Antibody Fv against 6-carboxy-5,6,7,8-tetrahydropterin synthase

The binder covered a charged helix, its trailing loop and a neighbouring stretch of loops on 6-carboxy-5,6,7,8-tetrahydropterin synthase from Taylorella equigenitalis. All structures and binding effects here were inferred by computation, not observed.

Target sequence: MKVVKTFNFDIAHLLDGHDGKCKNLHGHTYRLEVEVAGPVIEDGPKKGMVIDFADLKSVVDDLIIARMDHAFLYDSTNERETAIAQLLEGWNMKTYPFKHRTTAENISRHIFDLLRERLEGVNRVRLWETPSSYSECTFDDEI

Starting design: VH: EVQLVESGGGLVKPGGSLKLSCAASGFTFSKYAMSWVRQTPEKRLELVAHIFAVDGDTYYPDTVKGRFTISRDNAKNTLYLQMSSLKSEDTAMYYCTRGSKGSKGLAYWGQGTTLTVSS VL: DIVMTQSHKFMSTSVGDRVSITCKASQDVSWFVAWYQQRPGQSPKLLIYSASSRYTGVPDRFTGSGSGTDFTFTISSVQAEDLAVYYCQQSKSDNLTFGGGTKLEIK

The predicted pose of the binder on its target:
């Protein structure tokens, strides 16, 4: 059985070196879908659930929303993006470093990897960059 | 094959220190969270320390918090456990462990290294 | 801390018998339970994760069931190589805790 909970958070970023509009500083309101797959609980106070949505919310809020919402997301291996982050940090503004370019693909993979270390049954993450486009991350067969 | 090989165990007096190592191979070490689990002489299993891969955060149960430090060297594919202020109740076989893909079940275990704390 | 209790420390059985080992959690752990086999002189081996899912390469005779607080591990037809200590473990919390173990012996 699979269940999904959705979350929203706002970010600002740029893709330094991009040959189109994404080279400019801009924002996104992301919609994040977190899918948990597992058996239905057969007994006790959570009977009939795959996972208590309050428990799922607590994990995602702590690991993702609290850290990334209203933050400048940047590639810490990129000099210009890091220089911007340092300026913002000097003004006591919120930043979040990645070790890769902050594309929807890399952000969704980072979120998936964070969640699967803390929560049993995380099956898929979907990150909507616009109302009509998303990046999706599931397990890969690497190893 | 995933392989985990512990080393550095031995005999230590109470209050002493010791550092354990775990050599990892057969997987992309930097992508996986790692743990130390010990088995007491009474054959009880207990988590000793955990290090997350993505954010490098750590977890320690209260029994060892402040005395033990888990760390990793991704360039050397090596997990460490620095132990200090050792007590007789720390006497155990220490296992290096890794979770399975998609589950927190501990699919991979080393052969273990023995720590004995005795006066 | 979540306490995992295996009420039987020892169980005696014969080859071909069906045996069930129980584990009780002190609070709700959903289906976040794993089962391990430890043969004499060996490291623990994961058999079951997520309460009922067999790990890769684990024979069909090993099954897990339960959710919430009450969990059961079953060997449908015991083989000689199944003589081991069996541990349950919860993964709901970051402090992973194990049951005290159940030693399976052949009479």
């Amino acid at each position: 059985m699979k269940v999904v909970k959705t979350f929203n958070f706002d970010i600002a970023h740029l893709l330094d070196g991009h040959d189109g509009k994404c080279k400019n500083l801009h924002g996104h309101t992301y919609r994040l879908e977190v899918e948990v797959a597992g058996p239905v609980i057969e007994d006790g106070p959570k009977k009939g659930m795959v996972i208590d949505f309050a428990d799922l919310k607590s994990v995602v809020d702590d690991l993702i929303i609290a850290r990334m919402d209203h933050a400048f997301l940047y590639d810490s291996t990129n000099e210009r993006e890091t220089a911007i982050a340092q300026l913002l940090e000097g003004w006591n503004m919120k930043t979040y470093p990645f070790k890769h370019r902050t594309t929807a693909e890399n952000i969704s993979r980072h979120i998936f990897d964070l969640l699967r270390e803390r929560l049993e049954g995380v099956n898929r993450v979907r990150l909507w960059e616009t109302p009509s486009s998303y990046s999706e991350c599931t397990f890969d067969d690497e190893i | 094959e995933v392989q985990l090989v512990e080393s550095g165990g031995g005999l230590v007096k109470p209050g002493g220190s010791l550092k354990l190592s775990c050599a990892a191979s057969g997987f992309t070490f930097s992508k996986y969270a790692m743990s130390w689990v010990r088995q007491t002489p009474e054959k009880r299993l207990e988590l000793v320390a955990h290090i997350f891969a993505v954010d490098g955060d750590t977890y320690y149960p209260d029994t060892v918090k402040g005395r033990f430090t888990i760390s990793r060297d991704n360039a050397k594919n090596t997990l460490y456990l620095q132990m200090s202020s050792l007590k007789s109740e720390d006497t155990a076989m220490y296992y290096c462990t890794r979770g399975s893909k998609g589950s927190k079940g501990l699919a991979y275990w080393g052969q273990g290294t023995t720590l004995t704390v005795s006066s | 801390d979540i306490v995992m209790t295996q009420s039987h420390k020892f169980m005696s059985t014969s080859v071909g018998d069906r045996v069930s080992i129980t584990c009780k959690a002190s609070q709700d752990v959903s289906w976040f339970v794993a089962w391990y086999q430890q043969r004499p002189g060996q490291s623990p081996k994961l058999l079951i994760y997520s309460a009922s899912s067999r790990y890769t390469g684990v024979p069909d005779r090993f099954t897990g069931s339960g959710s919430g607080t009450d969990f059961t591990f079953t060997i449908s037809s015991v083989q000689a190589e199944d003589l081991a200590v069996y541990y349950c473990q919860q993964s709901k919390s970051d402090n992973l805790t194990f049951g005290g173990g159940t030693k399976l012996e052949i009479k």

H: and L: mark the binder's heavy and light chains; unprefixed residues belong to the target. Numbering runs sequentially along each chain, not by an antibody scheme. Each trial was built on and compared with the reference, the best design up to that point.

Trial 1. In silico, H:Y32->S + H:F52->L lowered affinity for the target. In CDR-H1, H:Y32 had grazed R116, E117 and E142, while serine reached only E117. In CDR-H2, H:F52 had rested against E117 and R118, and leucine kept only E117. The binder shifted, and H:D55 lost its R118 salt bridge and L114 contact. Shrinking both aromatics may have unseated it from the helix. Neither swap was kept.

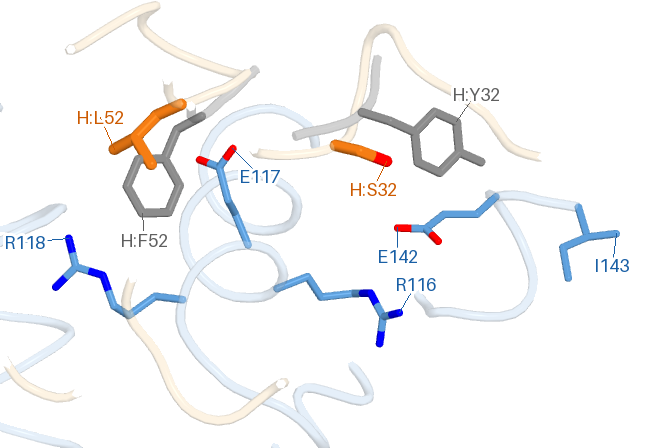
H:Y32->S + H:F52->L near R116, E117 and R118, with old side chains gray, new ones orange and target residues blue. In every panel, a dashed line is a polar contact in that particular model; the text goes by what most predictions agree on, which may be fewer bonds.

Trial 2. Modeling suggested that, upon H:D57->A + H:G105->Y, the binder gained affinity. Alanine in CDR-H2 gave up a salt bridge to R118, and tyrosine in CDR-H3 brushed E120, where glycine had made no steady contact. Hydrogen bonding to E120 passed from H:S103 and H:K104 to L:S50, and L:K92 formed a salt bridge with target D55. The benefit may have been indirect and could not be assigned to either swap. Both entered the reference.

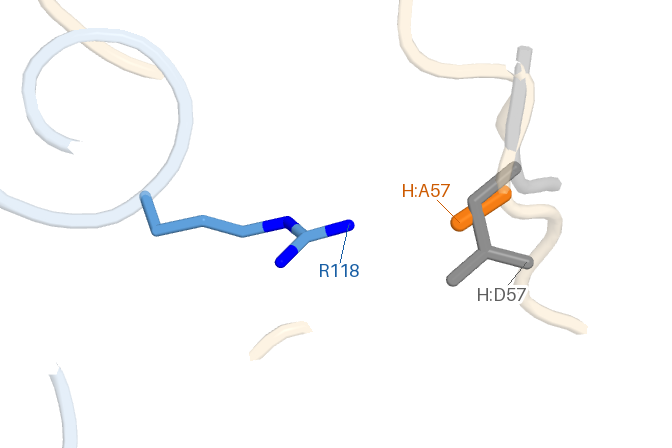
H:D57->A beside R118.

Trial 3. Consider H:Y105->F + L:S30->D, which left predicted binding about the same. Phenylalanine lay more closely against E120, though the L:S50 hydrogen bond to that residue disappeared. In CDR-L1, aspartate kept serine's contact with I41 and paired with K46, but also sat near the like charge of target D55. Attraction and repulsion may have cancelled. The reference stood.

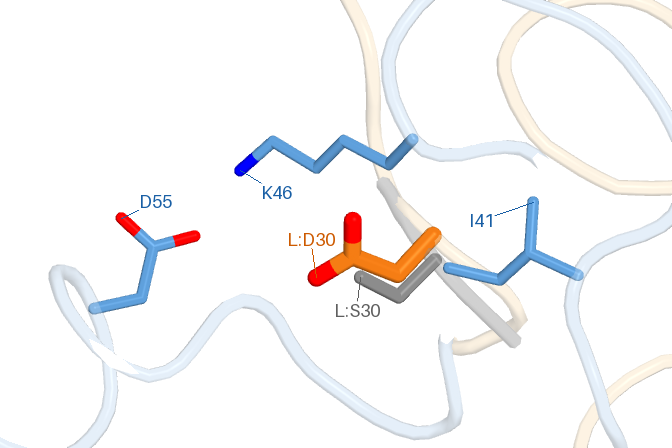
L:S30->D with I41, K46 and D55.

Trial 4. Predicted binding under H:K101->R + H:Y105->H was preserved. In CDR-H3, H:K101 had been near the positive R109. Arginine formed salt bridges to D113 and E142 but approached the equally positive R116, perhaps offsetting them. Histidine skimmed E120 much as tyrosine had. Neither swap was carried forward.

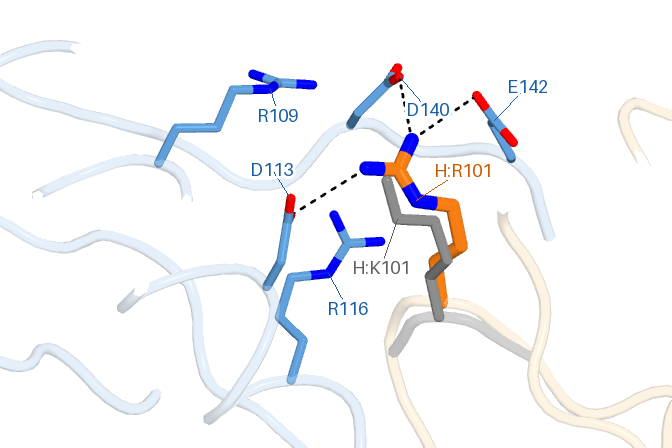
H:K101->R among R109, D113, R116 and E142.

Trial 5. After H:A33->L + H:A57->E, the binder was expected to bind as before. Leucine turned a glancing CDR-H1 contact with E117 into a fuller one. Glutamate returned an acid to H:57 but only grazed R67 and R118, while L:D94 picked up a salt bridge to R118. More negative charge around these arginines brought no evident benefit, and the reference stayed.

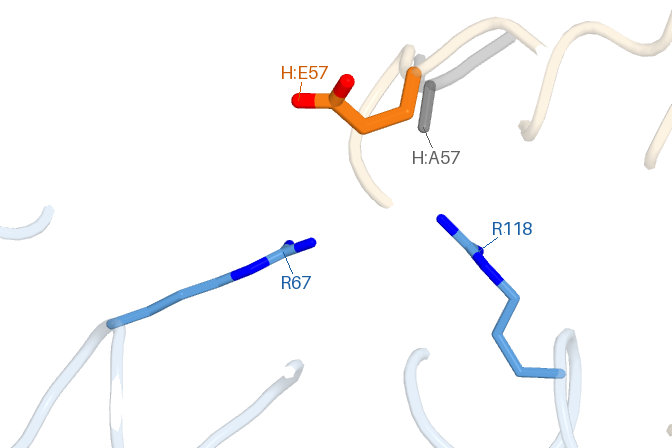
H:A57->E near R67 and R118.

Trial 6. In silico, H:S103->R + L:D28->R lowered affinity sharply. H:R103 turned serine's contact with E120 into a salt bridge and reached F139. L:R28 left K46, against which aspartate had rested, for a salt bridge to D43 and contacts with G44 and P45. The L:S50 hydrogen bond to E120 was lost. These contacts did not explain so large a drop, though confining long, flexible side chains can be costly. Both swaps were discarded.

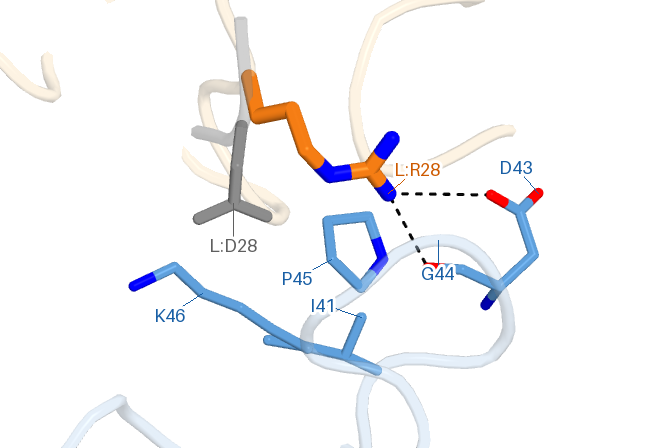
L:D28->R beside D43, G44, P45 and K46.

Trial 7. Modeling suggested that, upon L:S30->Y + L:D94->N, the binder gained affinity. Serine had touched only I41. Tyrosine spread over I41, K46, V50 and I51, and hydrogen-bonded to the D52 backbone and target D55. In CDR-L3, asparagine skimmed R118 as aspartate had. A ring with a polar tip suited this partly hydrophobic patch and was the likelier cause, although it was not tested alone. Both swaps joined the reference.

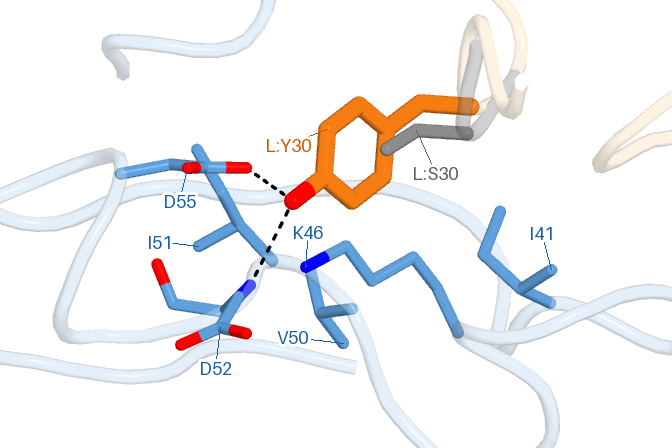
L:S30->Y with I41, K46, V50, I51, D52 and D55.

Trial 8. Consider H:D55->E + H:G102->V, which greatly worsened predicted binding. H:D55 had bridged R67 and R118 while touching L114. The longer glutamate kept R67 but traded the others for Y96 and H110. Valine lost glycine's backbone hydrogen bond to R116, although H:K101 gained one. Either the acid's extra reach or a branched residue in CDR-H3 could have spoiled the fit. The reference was unchanged.

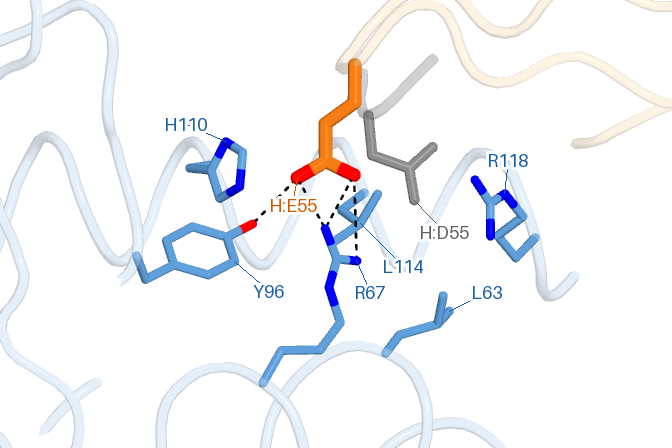
H:D55->E among R67, Y96, H110, L114 and R118.

Trial 9. Predicted binding under H:V54->F + H:Y105->H was impaired. In CDR-H2, valine had nestled against D113, L114 and E117; phenylalanine kept the backbone hydrogen bond to E117 but lost L114. Histidine gave up the hydrogen bond that H:Y105 by then made to E120. Since histidine had been tolerated in trial 4, albeit in another background, suspicion fell more on the bulky phenylalanine. Neither swap was kept.

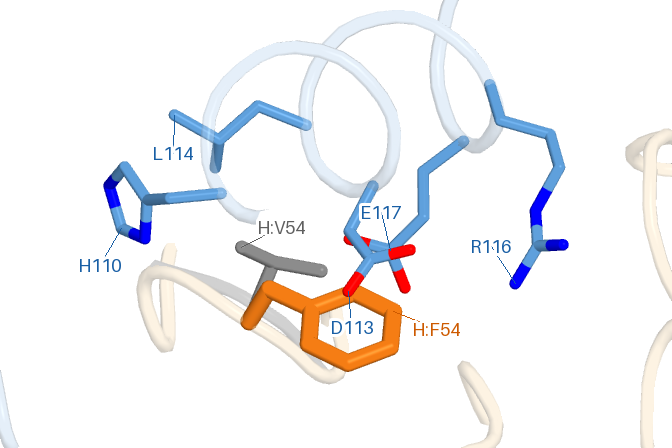
H:V54->F against D113, L114 and E117.

Trial 10. After H:F52->Y + H:Y105->R, the binder was expected to bind about as tightly. H:Y52 preserved the ring's contacts with E117 and R118. H:R105 left E120 and sat near the positive R116, which lost its hydrogen bond to H:G102. L:S91 gained a hydrogen bond to E120, possibly compensating. The reference stood.

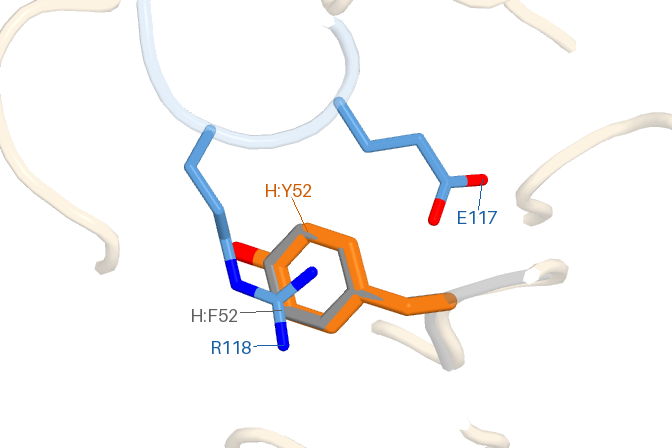
H:F52->Y beside E117 and R118.

Trial 11. In silico, H:G99->T + L:S53->N raised affinity. Neither position, in CDR-H3 and CDR-L2 respectively, touched the target steadily before or after. H:K104, however, settled against R118 and hydrogen-bonded to its backbone. Replacing a flexible glycine may have steadied CDR-H3, but the two swaps were not separated. Both entered the reference.

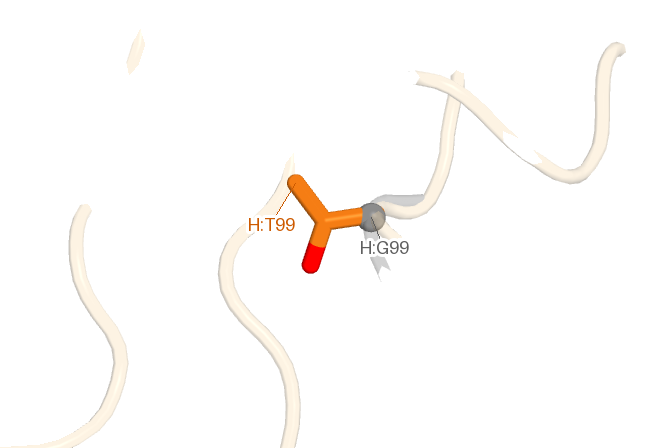
H:G99->T, with no target residue close enough to draw.

Trial 12. Modeling suggested that, upon H:Y105->R + L:S91->T, the binder retained its affinity. Arginine again exchanged tyrosine's hold on E120 for a place near R116, and L:W31 also lost contact with E120. In CDR-L3, threonine hydrogen-bonded to E120 where serine had only grazed it, and L:S50 added a backbone hydrogen bond. E120 seemed able to change partners at little cost. Neither swap was adopted.

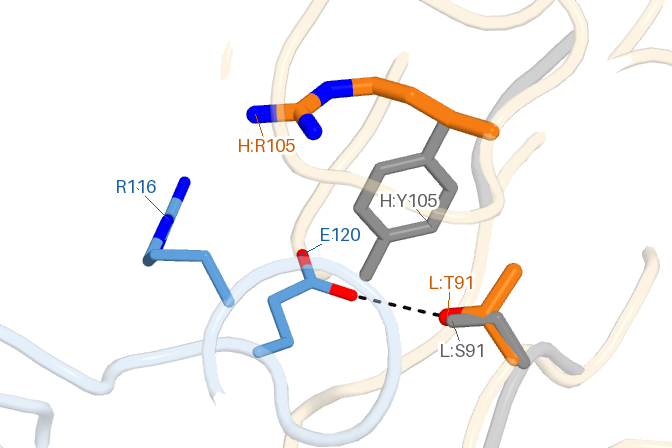
H:Y105->R + L:S91->T with R116 and E120.

Trial 13. Consider H:F52->L + L:Y30->W, which greatly worsened predicted binding. Leucine still touched E117 and R118. Tryptophan kept contact with I51 and target D55 but lost I41, K46, V50 and tyrosine's hydrogen bonds, and its neighbours L:D28 and L:W31 lost K46 and A37 respectively. The larger ring probably fitted poorly, though leucine, also present in trial 1, may have shared the blame. Both were dropped.

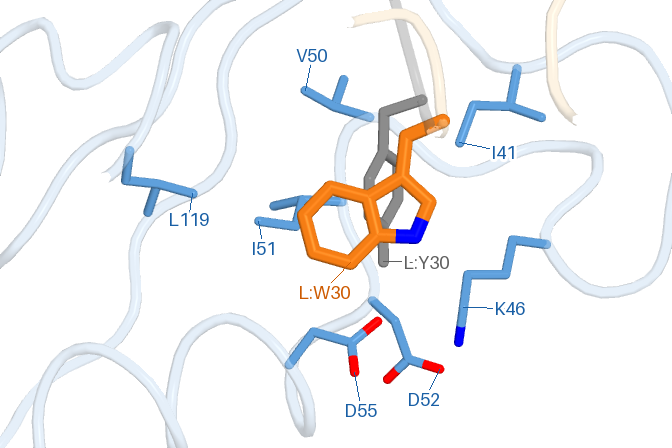
L:Y30->W among I41, K46, V50, I51, D52 and D55.

Trial 14. Predicted binding under H:A53->P + H:V54->P was severely impaired. Both original residues had made backbone hydrogen bonds to E117. Proline has no amide hydrogen to donate, and the new pair reached only D113. The binder shifted, H:F52 left R118, and H:D55 lost R67 and L114, suggesting that this backbone had anchored CDR-H2. The swaps were rejected.

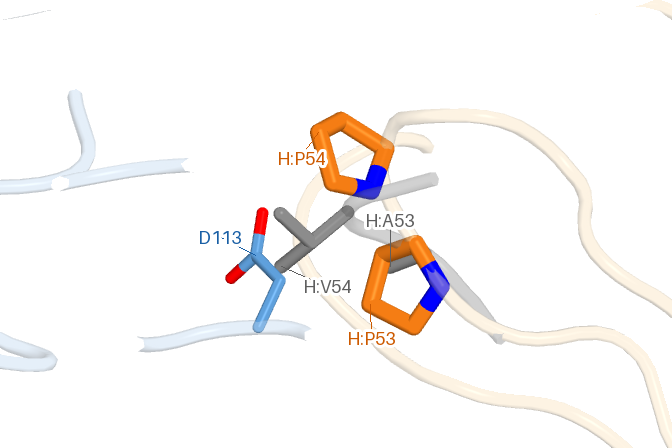
H:A53->P + H:V54->P near D113, with the old binder laid onto the new pose.

The best design came from trial 11 and carried H:D57->A + H:G99->T + H:G105->Y + L:S30->Y + L:S53->N + L:D94->N. It was predicted to bind far better than the start, with a confidently modelled interface.

Final design: VH: EVQLVESGGGLVKPGGSLKLSCAASGFTFSKYAMSWVRQTPEKRLELVAHIFAVDGATYYPDTVKGRFTISRDNAKNTLYLQMSSLKSEDTAMYYCTRTSKGSKYLAYWGQGTTLTVSS VL: DIVMTQSHKFMSTSVGDRVSITCKASQDVYWFVAWYQQRPGQSPKLLIYSASNRYTGVPDRFTGSGSGTDFTFTISSVQAEDLAVYYCQQSKSNNLTFGGGTKLEIK

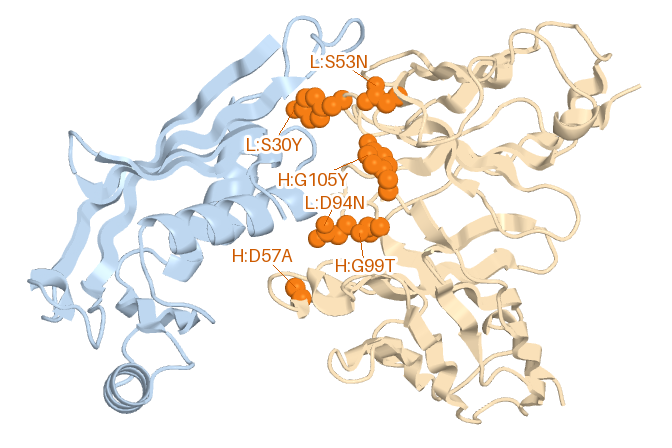
The final complex, target pale blue and binder pale orange, with side chains that differ from the start as orange spheres.

Although every swap was tested in a pair, the predictions favored two main anchors. On the helix, they favored an aromatic at H:52 against E117 and R118, backbone at H:53 and H:54 free to hydrogen-bond to E117, a compact valine at H:54 against L114, and a short acid at H:55 between R67 and R118. On the loops, they favored tyrosine at L:30, covering I41, K46, V50 and I51 while bonding to D52 and target D55. Beside it, L:W31, never varied, covered A37 to P39.

Between these anchors, the favored CDR-H3 had threonine at H:99 and glycine at H:102, while H:105 tolerated several large side chains. Designs with prolines in CDR-H2, leucine at H:52, phenylalanine at H:54, glutamate at H:55 with valine at H:102, tryptophan at L:30, or arginines at both H:103 and L:28 were disfavored. Overall, the predictions rewarded close fit and hydrogen bonding more reliably than added salt bridges.